The target was an ATP-binding protein from Clostridium, or possibly one domain of it.

Target sequence: MIQLFFNQRGAGKSKNLVKLANEEIEKSKGSIIFIDNDNKRMLQLNKKVRLIPMDNYCVKSYDQFYGFLQGIISRDYDVESIYIDSIANILDDIKLEDLENYLKKIELMSRELNVNVFVTIHGDVKIMPENIKKYVA

Starting minibinder sequence: SVSYKDFEKDRDAVKEALEIILSIFLKGDFEELNFVATFNNGIIVYLSIISDKETGKIKEASLFVKRPDGTLVGGELSPDELKDIIKEFFLSN

Structure prediction before any mutation:
């Protein structure tokens, strides 16, 4: 399962991935991984949640990040959930088209490996309605 | 039964949330996509879309709106109910 969280610029927090990860770890029998750009959230996360601060790694592209995720899962067969906070802050050159392809690959991985993935994106969303009108017709 | 009338007060937020999830969902081969959107006016939209893996057609959906006063509206949607909401919000002039 993949779940996306969009926070419009200036919106108050309605969902906090830290809170969700801390709630899940209380019920989990496996591993929970939290990916963030830095380690500032270490004191807010339950110590059983594995925090990965991406600033410590040379991951700048979508393909590198996907390989990084695969490396994590190949080492830990008990991974139940991966939380990815503010993916746009982790990747330097991500484009909207690349983000959609990335989410498609992660969704496939999530289904095949039975791992829940939670992704947060912040910002203003600019919408392209003409593709939507096509699919409704 | 859920209809577009249940979301008239929330039309702009629901429309924007639908545009985002459908843009992602229709472009990929997703079997399931869950979406939560938080807006500046304090509205939260919850959307879920599940497709039939053999046909690729939408099989199930849900749409909930939580308003700043704590009111929750919405529910599960048949594919036809979802289509009616999309038609009303995107195709009505």
């Amino acid at each position: 399962m993949i779940q996306l969280f969009f926070n419009q610029r200036g919106a108050g927090k309605s969902k906090n991935l830290v809170k969700l990860a801390n709630e899940e770890i209380e019920k989990s029998k496996g591993s929970i991984i939290f990916i963030d750009n830095d380690n500032k959230r270490m004191l807010q996360l339950n110590k059983k949640v594995r925090l990965i601060p991406m600033d410590n790694y040379c991951v700048k592209s979508y393909d590198q990040f996907y390989g990084f995720l695969q490396g994590i899962i190949s080492r830990d067969y008990d991974v139940e959930s991966i939380y990815i906070d503010s993916i746009a802050n982790i990747l330097d050159d991500i484009k909207l088209e690349d983000l959609e392809n990335y989410l498609k690959k992660i969704e496939l991985m999530s289904r095949e490996l039975n791992v829940n993935v939670f992704v947060t994106i912040h910002g203003d969303v600019k919408i392209m309605p003409e593709n939507i009108k096509k699919y409704v017709a | 039964s859920v209809s577009y009338k249940d979301f008239e007060k929330d039309r702009d937020a629901v429309k924007e949330a639908l545009e985002i999830i459908l843009s992602i969902f229709l472009k990929g081969d997703f079997e399931e996509l869950n979406f939560v959107a938080t807006f500046n006016n304090g509205i939260i939209v919850y959307l879920s879309i599940i497709s039939d893996k053999e046909t690729g057609k939408i099989k199930e959906a849900s749409l909930f709106v939580k308003r700043p006063d704590g009111t929750l509206v919405g529910g599960e949607l048949s594919p036809d109910e979802l289509k009616d909401i999309i038609k009303e919000f995107f195709l009505s002039n």

Every structure and change in binding described here was predicted by computation, and none was measured.

With Ile24→Met in the binder's first helix, predicted binding came out weaker than for the starting design. Isoleucine had only grazed the target's Leu4 and Glu100. The methionine mutant could not be placed on the target with confidence, so any preference for a compact, branched side chain remained an inference.

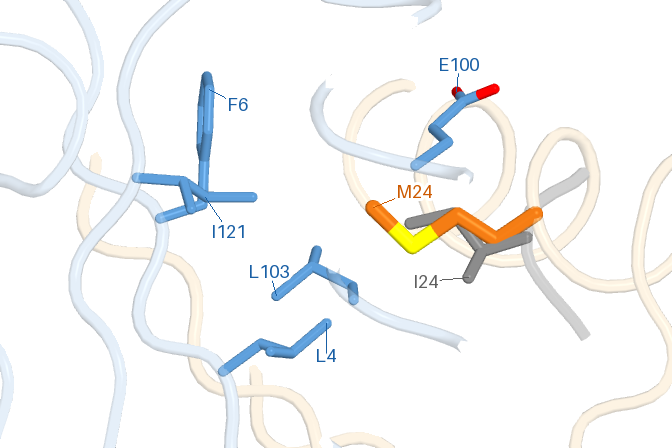
Ile24→Met near target Leu4, Glu100 and Leu103, with the old side chain gray, the new one orange and target residues blue. The close-ups each come from a single predicted structure, whose polar contacts are dashed; the text follows the consensus of the predictions, so the two can differ.

With Val36→Ile in its first strand, the binder appeared in the model to bind less tightly. Valine had packed against target Phe5 while its backbone hydrogen-bonded to Leu4 and Phe6, pairing the two proteins' strands. The mutant had no reliable docked structure, although its extra carbon may have crowded that pairing.

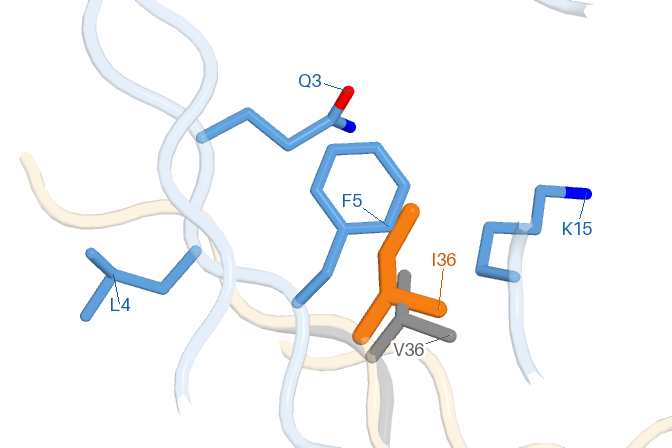
Val36→Ile beside target Gln3, Leu4 and Phe5.

Introduced into the starting design, Phe39→Leu produced essentially no change in predicted binding. Further along the same strand, leucine rested against target Gln8, where phenylalanine had only brushed Gln8 and Ala11. Elsewhere, binder Glu16 gained a hydrogen bond to Gln8 and binder Lys27 lost its salt bridge to target Glu100. The substitution was not kept.

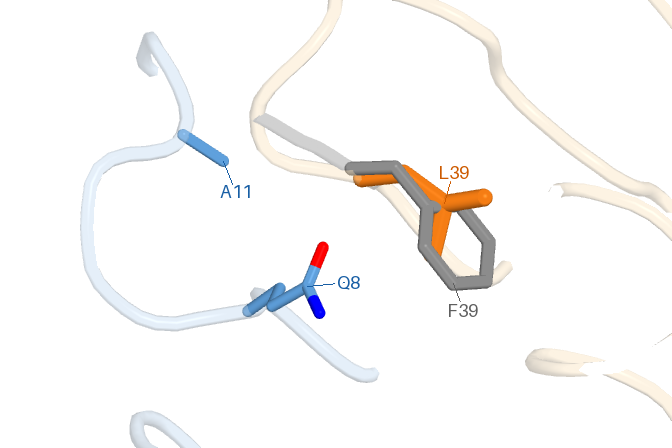
Phe39→Leu beside target Gln8 and Ala11.

Given Asn34→Arg, the binder was expected to bind far better, and this mutant became the current lead. Arginine preserved the strand's backbone hydrogen bonds to target Ile2 and Leu4 and the packing against Gln3, while also reaching Met1. Binder Ile24 now settled against target Leu4, and binder Val36 against target Gln3. A long side chain lying across the neighbouring strand plausibly reinforced the pairing.

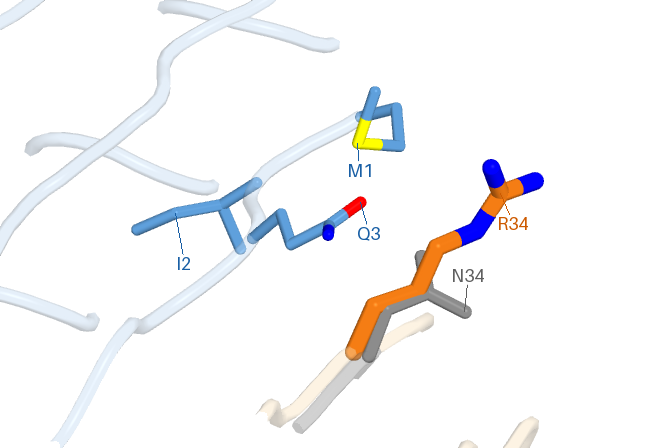
Asn34→Arg alongside target Met1, Ile2 and Gln3.

Ile24→Val was a predicted loser against the current lead. By now the helix's isoleucine packed against target Leu4, Glu100 and Leu103, whereas the shorter valine made only glancing contact with Leu4 and Glu100. Since methionine had also fared worse, the site seemed to favor isoleucine's particular combination of reach and branching.

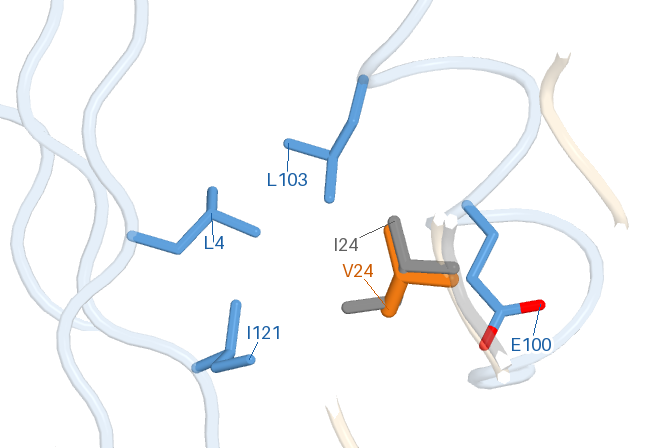
Ile24→Val facing target Leu4, Glu100 and Leu103.

For Arg34→Leu, the computed verdict was a large impairment. Arginine had lain against target Met1 and Gln3, but with leucine no trustworthy arrangement of the complex emerged. A shorter, purely hydrophobic side chain was apparently a poor substitute on this part of the strand.

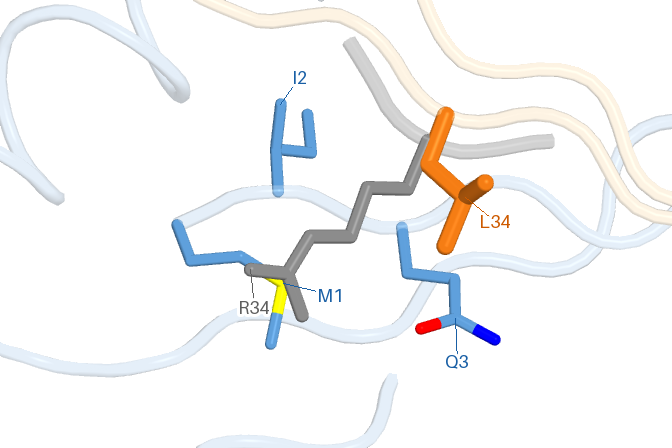
Arg34→Leu near target Met1, Ile2 and Gln3, with the mutant laid onto the earlier design's pose.

With Lys87→Arg in the binder's second helix, predicted binding came out about equal to the current lead's. Both long, positive side chains packed against target Val136, and arginine added a hydrogen bond to its backbone. A bond near the end of the target chain may have gained little over bonding to water, and lysine stayed.

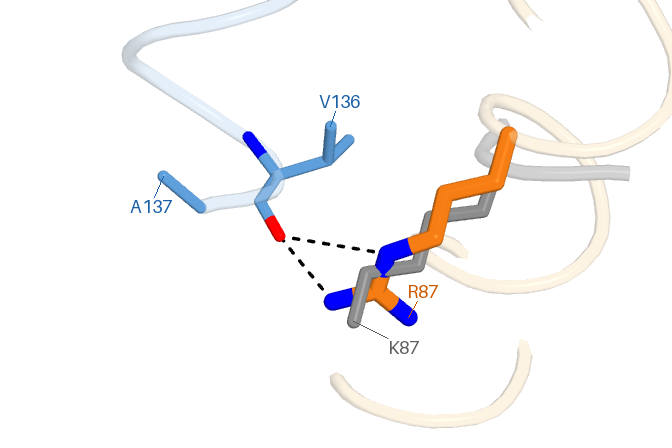
Lys87→Arg beside target Val136 and Ala137.

With Phe39→Thr, the modelled binder appeared to bind about as tightly as the current lead. Phenylalanine, which in this lead rested on target Gln8, gave way to a small polar residue that merely skimmed Gln8 and Ala11. Binder Glu16 gained a hydrogen bond to Gln8, while binder Asn40 lost its bonds to the backbone of target Arg9 and Ala11. Position 39 looked tolerant, and phenylalanine was retained.

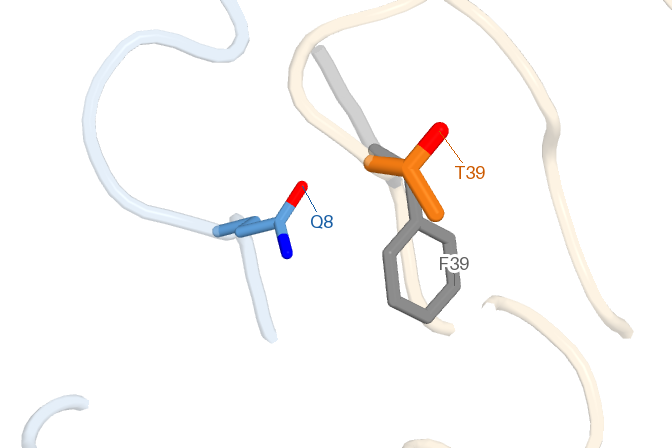
Phe39→Thr beside target Gln8.

Introduced into the current lead, Gly28→Asp produced a loss in predicted binding. Glycine, in the loop after the first helix, had lain just within reach of target Lys104. Aspartate formed no lasting contact with the target, despite that nearby positive charge. The loop may have needed glycine's backbone freedom, and the shifted complex also brought binder Glu16 close to the like-charged target Asp124.

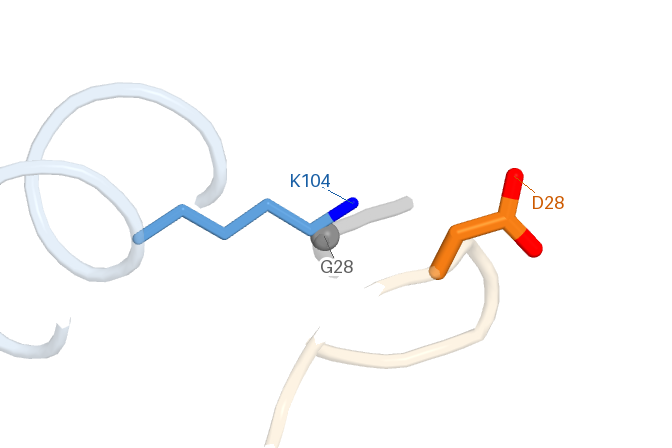
Gly28→Asp near target Lys104, with the old binder laid onto the new pose.

Given Leu91→Lys, the binder was expected to bind worse than the current lead. Leucine, in the loop near the binder's C-terminus, had packed against target Lys133, while lysine found no stable partner. Replacing a hydrophobic contact with a positive charge near another lysine was a plausible cause, although binder Ile24 also lost its packing on target Leu4.

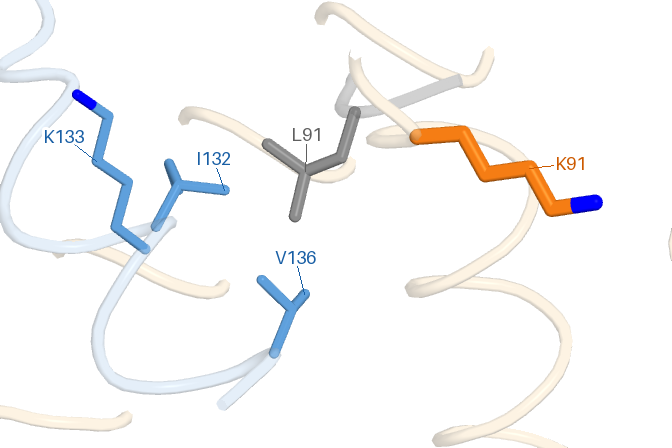
Leu91→Lys near target Ile132, Lys133 and Val136.

Phe30→Tyr was roughly neutral for predicted binding. In the loop before the first strand, phenylalanine had lain against Leu103, Lys104 and Glu107 of a target helix, whereas tyrosine lay against Ile2 and Glu107. Binder Asp29 gained a backbone hydrogen bond to target Arg111, but binder Glu31 lost its salt bridge to that residue. The changes seemed to balance, and the current lead stood.

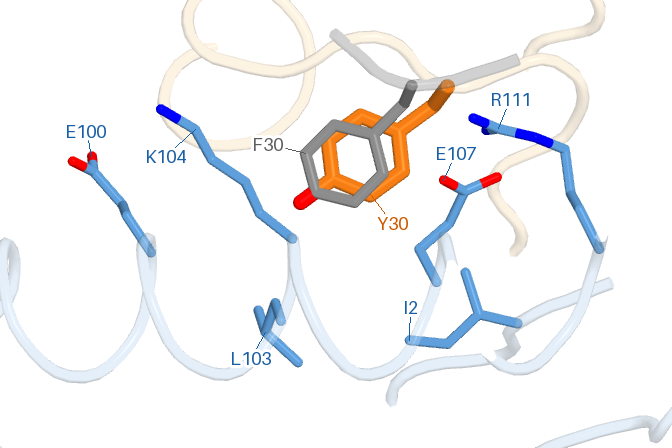
Phe30→Tyr among target Ile2, Leu103, Lys104 and Glu107.

For Glu16→Gln, the computed verdict was impairment. This residue of the first helix made only marginal contacts in either form, with target Phe6 and Gln8 before and with Gln8 and Val125 after, which did not explain the loss. Removing the charge may have acted indirectly, since binder Ser23 and Ile24 lost their packing on target Ile127 and Leu4, respectively.

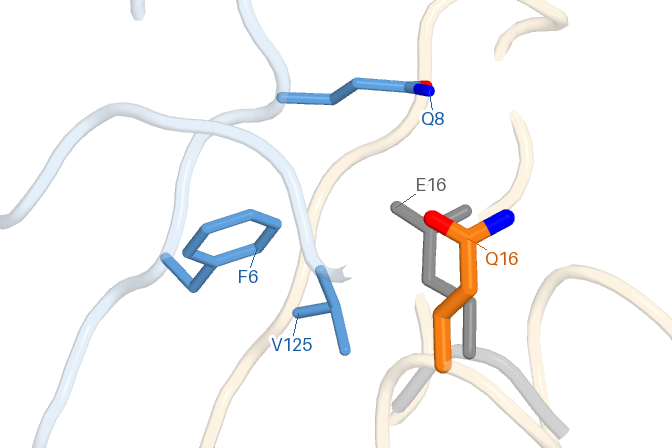
Glu16→Gln near target Phe6, Gln8 and Val125.

With Phe30→His, predicted binding came out weaker than for the current lead. Histidine kept the packing on target Leu103 and Glu107 and added a hydrogen bond to Glu107, but no longer lay against Lys104. Given that tyrosine had been tolerated, a larger, more hydrophobic ring seemed to matter more here than the added polar bond.

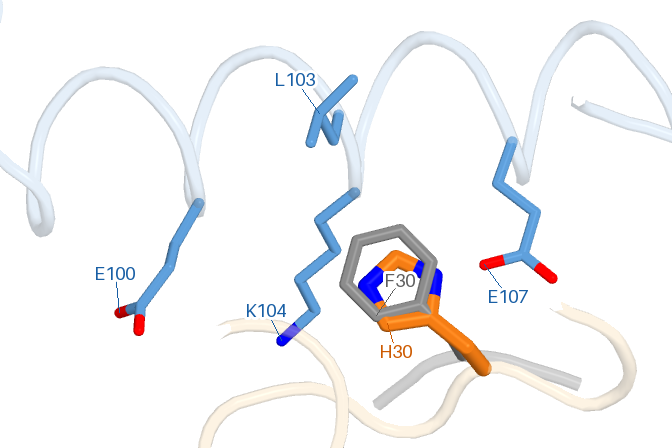
Phe30→His against target Leu103, Lys104 and Glu107.

With Arg34→His, the modelled binder appeared to bind far less tightly. Histidine matched arginine's packing on target Met1 and Gln3 and its backbone bonds to Ile2 and Leu4, so merely reaching Met1 could not account for arginine's advantage. Binder Ile24 did lose its hold on target Leu4. Arginine's length or positive charge, which asparagine, leucine and histidine largely lack, may have been the deciding property.

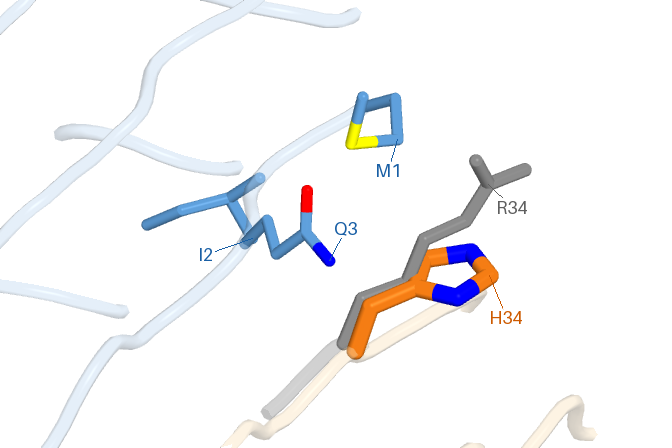
Arg34→His alongside target Met1, Ile2 and Gln3.

Introduced into the current lead, Ile58→Asn produced a loss in predicted binding. The loop's isoleucine had packed against target Tyr135, whose aromatic ring suits a hydrophobic partner, while polar asparagine scarcely reached it. The effect seemed to spread, as binder Ile24 also lost its packing on target Leu4, Glu100 and Leu103.

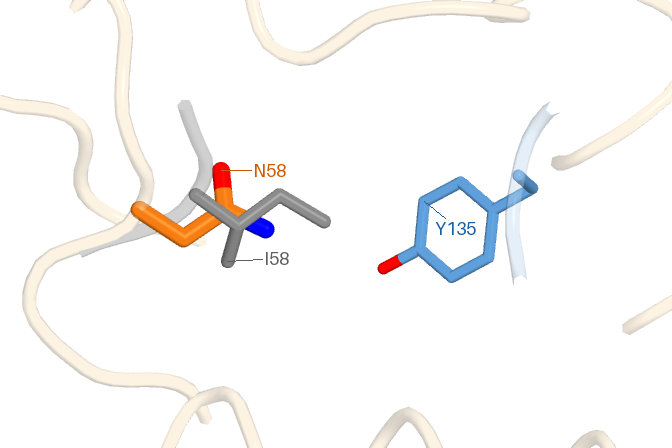
Ile58→Asn beside target Tyr135.

Given Phe90→Asp, the binder was expected to bind better, and the mutant replaced the current lead. Phenylalanine, in the C-terminal loop, had packed against target Ile132, while aspartate made no persistent contact. Binder Leu22 now packed against Ile132, and binder Ser23 packed against target Met128 and hydrogen-bonded to its backbone. Removing the bulky ring may have let the first helix seat more closely, outweighing the contacts lost by binder Ile24 with target Leu103 and binder Leu91 with target Lys133.

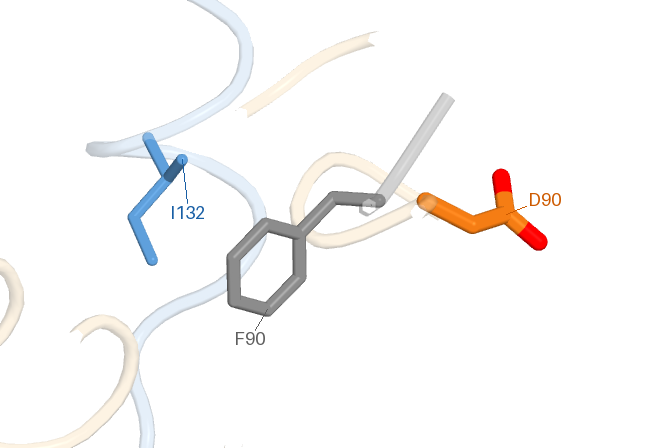
Phe90→Asp near target Ile132.

The best design overall carried Asn34→Arg + Phe90→Asp. It was predicted to bind far better than the starting design, and its interface was modelled with confidence.

Final sequence: SVSYKDFEKDRDAVKEALEIILSIFLKGDFEELRFVATFNNGIIVYLSIISDKETGKIKEASLFVKRPDGTLVGGELSPDELKDIIKEFDLSN

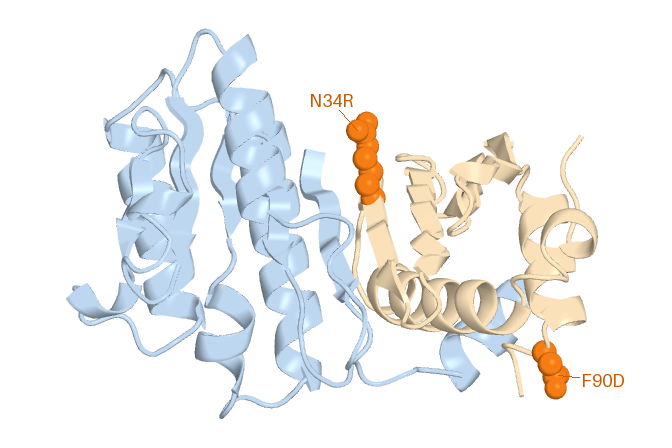
The final complex, with the target pale blue, the binder pale orange and the side chains of Asn34→Arg + Phe90→Asp as orange spheres.

Taken together, the predictions favored a binder whose strand paired with the target's N-terminal strand, with backbone hydrogen bonds running from binder Arg34, Val36 and Thr38 to target Ile2, Leu4, Phe6 and Gln8. Position 34 strongly preferred long, positive arginine, and position 36 preferred valine to the bulkier isoleucine. Binder Leu33 and Phe35, never varied, supplied hydrophobic packing against that same target strand.

Around this pairing, the predictions favored isoleucine at binder position 24 against target Leu4 and Glu100, phenylalanine or tyrosine at 30 against the helix bearing Glu107, and hydrophobic isoleucine at 58 against Tyr135. Binder Lys27 and Glu31 formed salt bridges to target Glu100 and Arg111, although their value was not tested directly. Position 90 did better with a small acidic residue than with an aromatic ring, perhaps by leaving target Ile132 to the first helix. Positions 39 and 87 accepted the alternatives tried without benefit.

The predictions argued against changing the size or shape of binder Ile24 and Val36, shortening Arg34, putting histidine at 30 or asparagine at 58, neutralizing Glu16, and replacing Gly28 with aspartate or Leu91 with lysine. They generally favored a close fit over an extra hydrogen bond from the substituted side chain.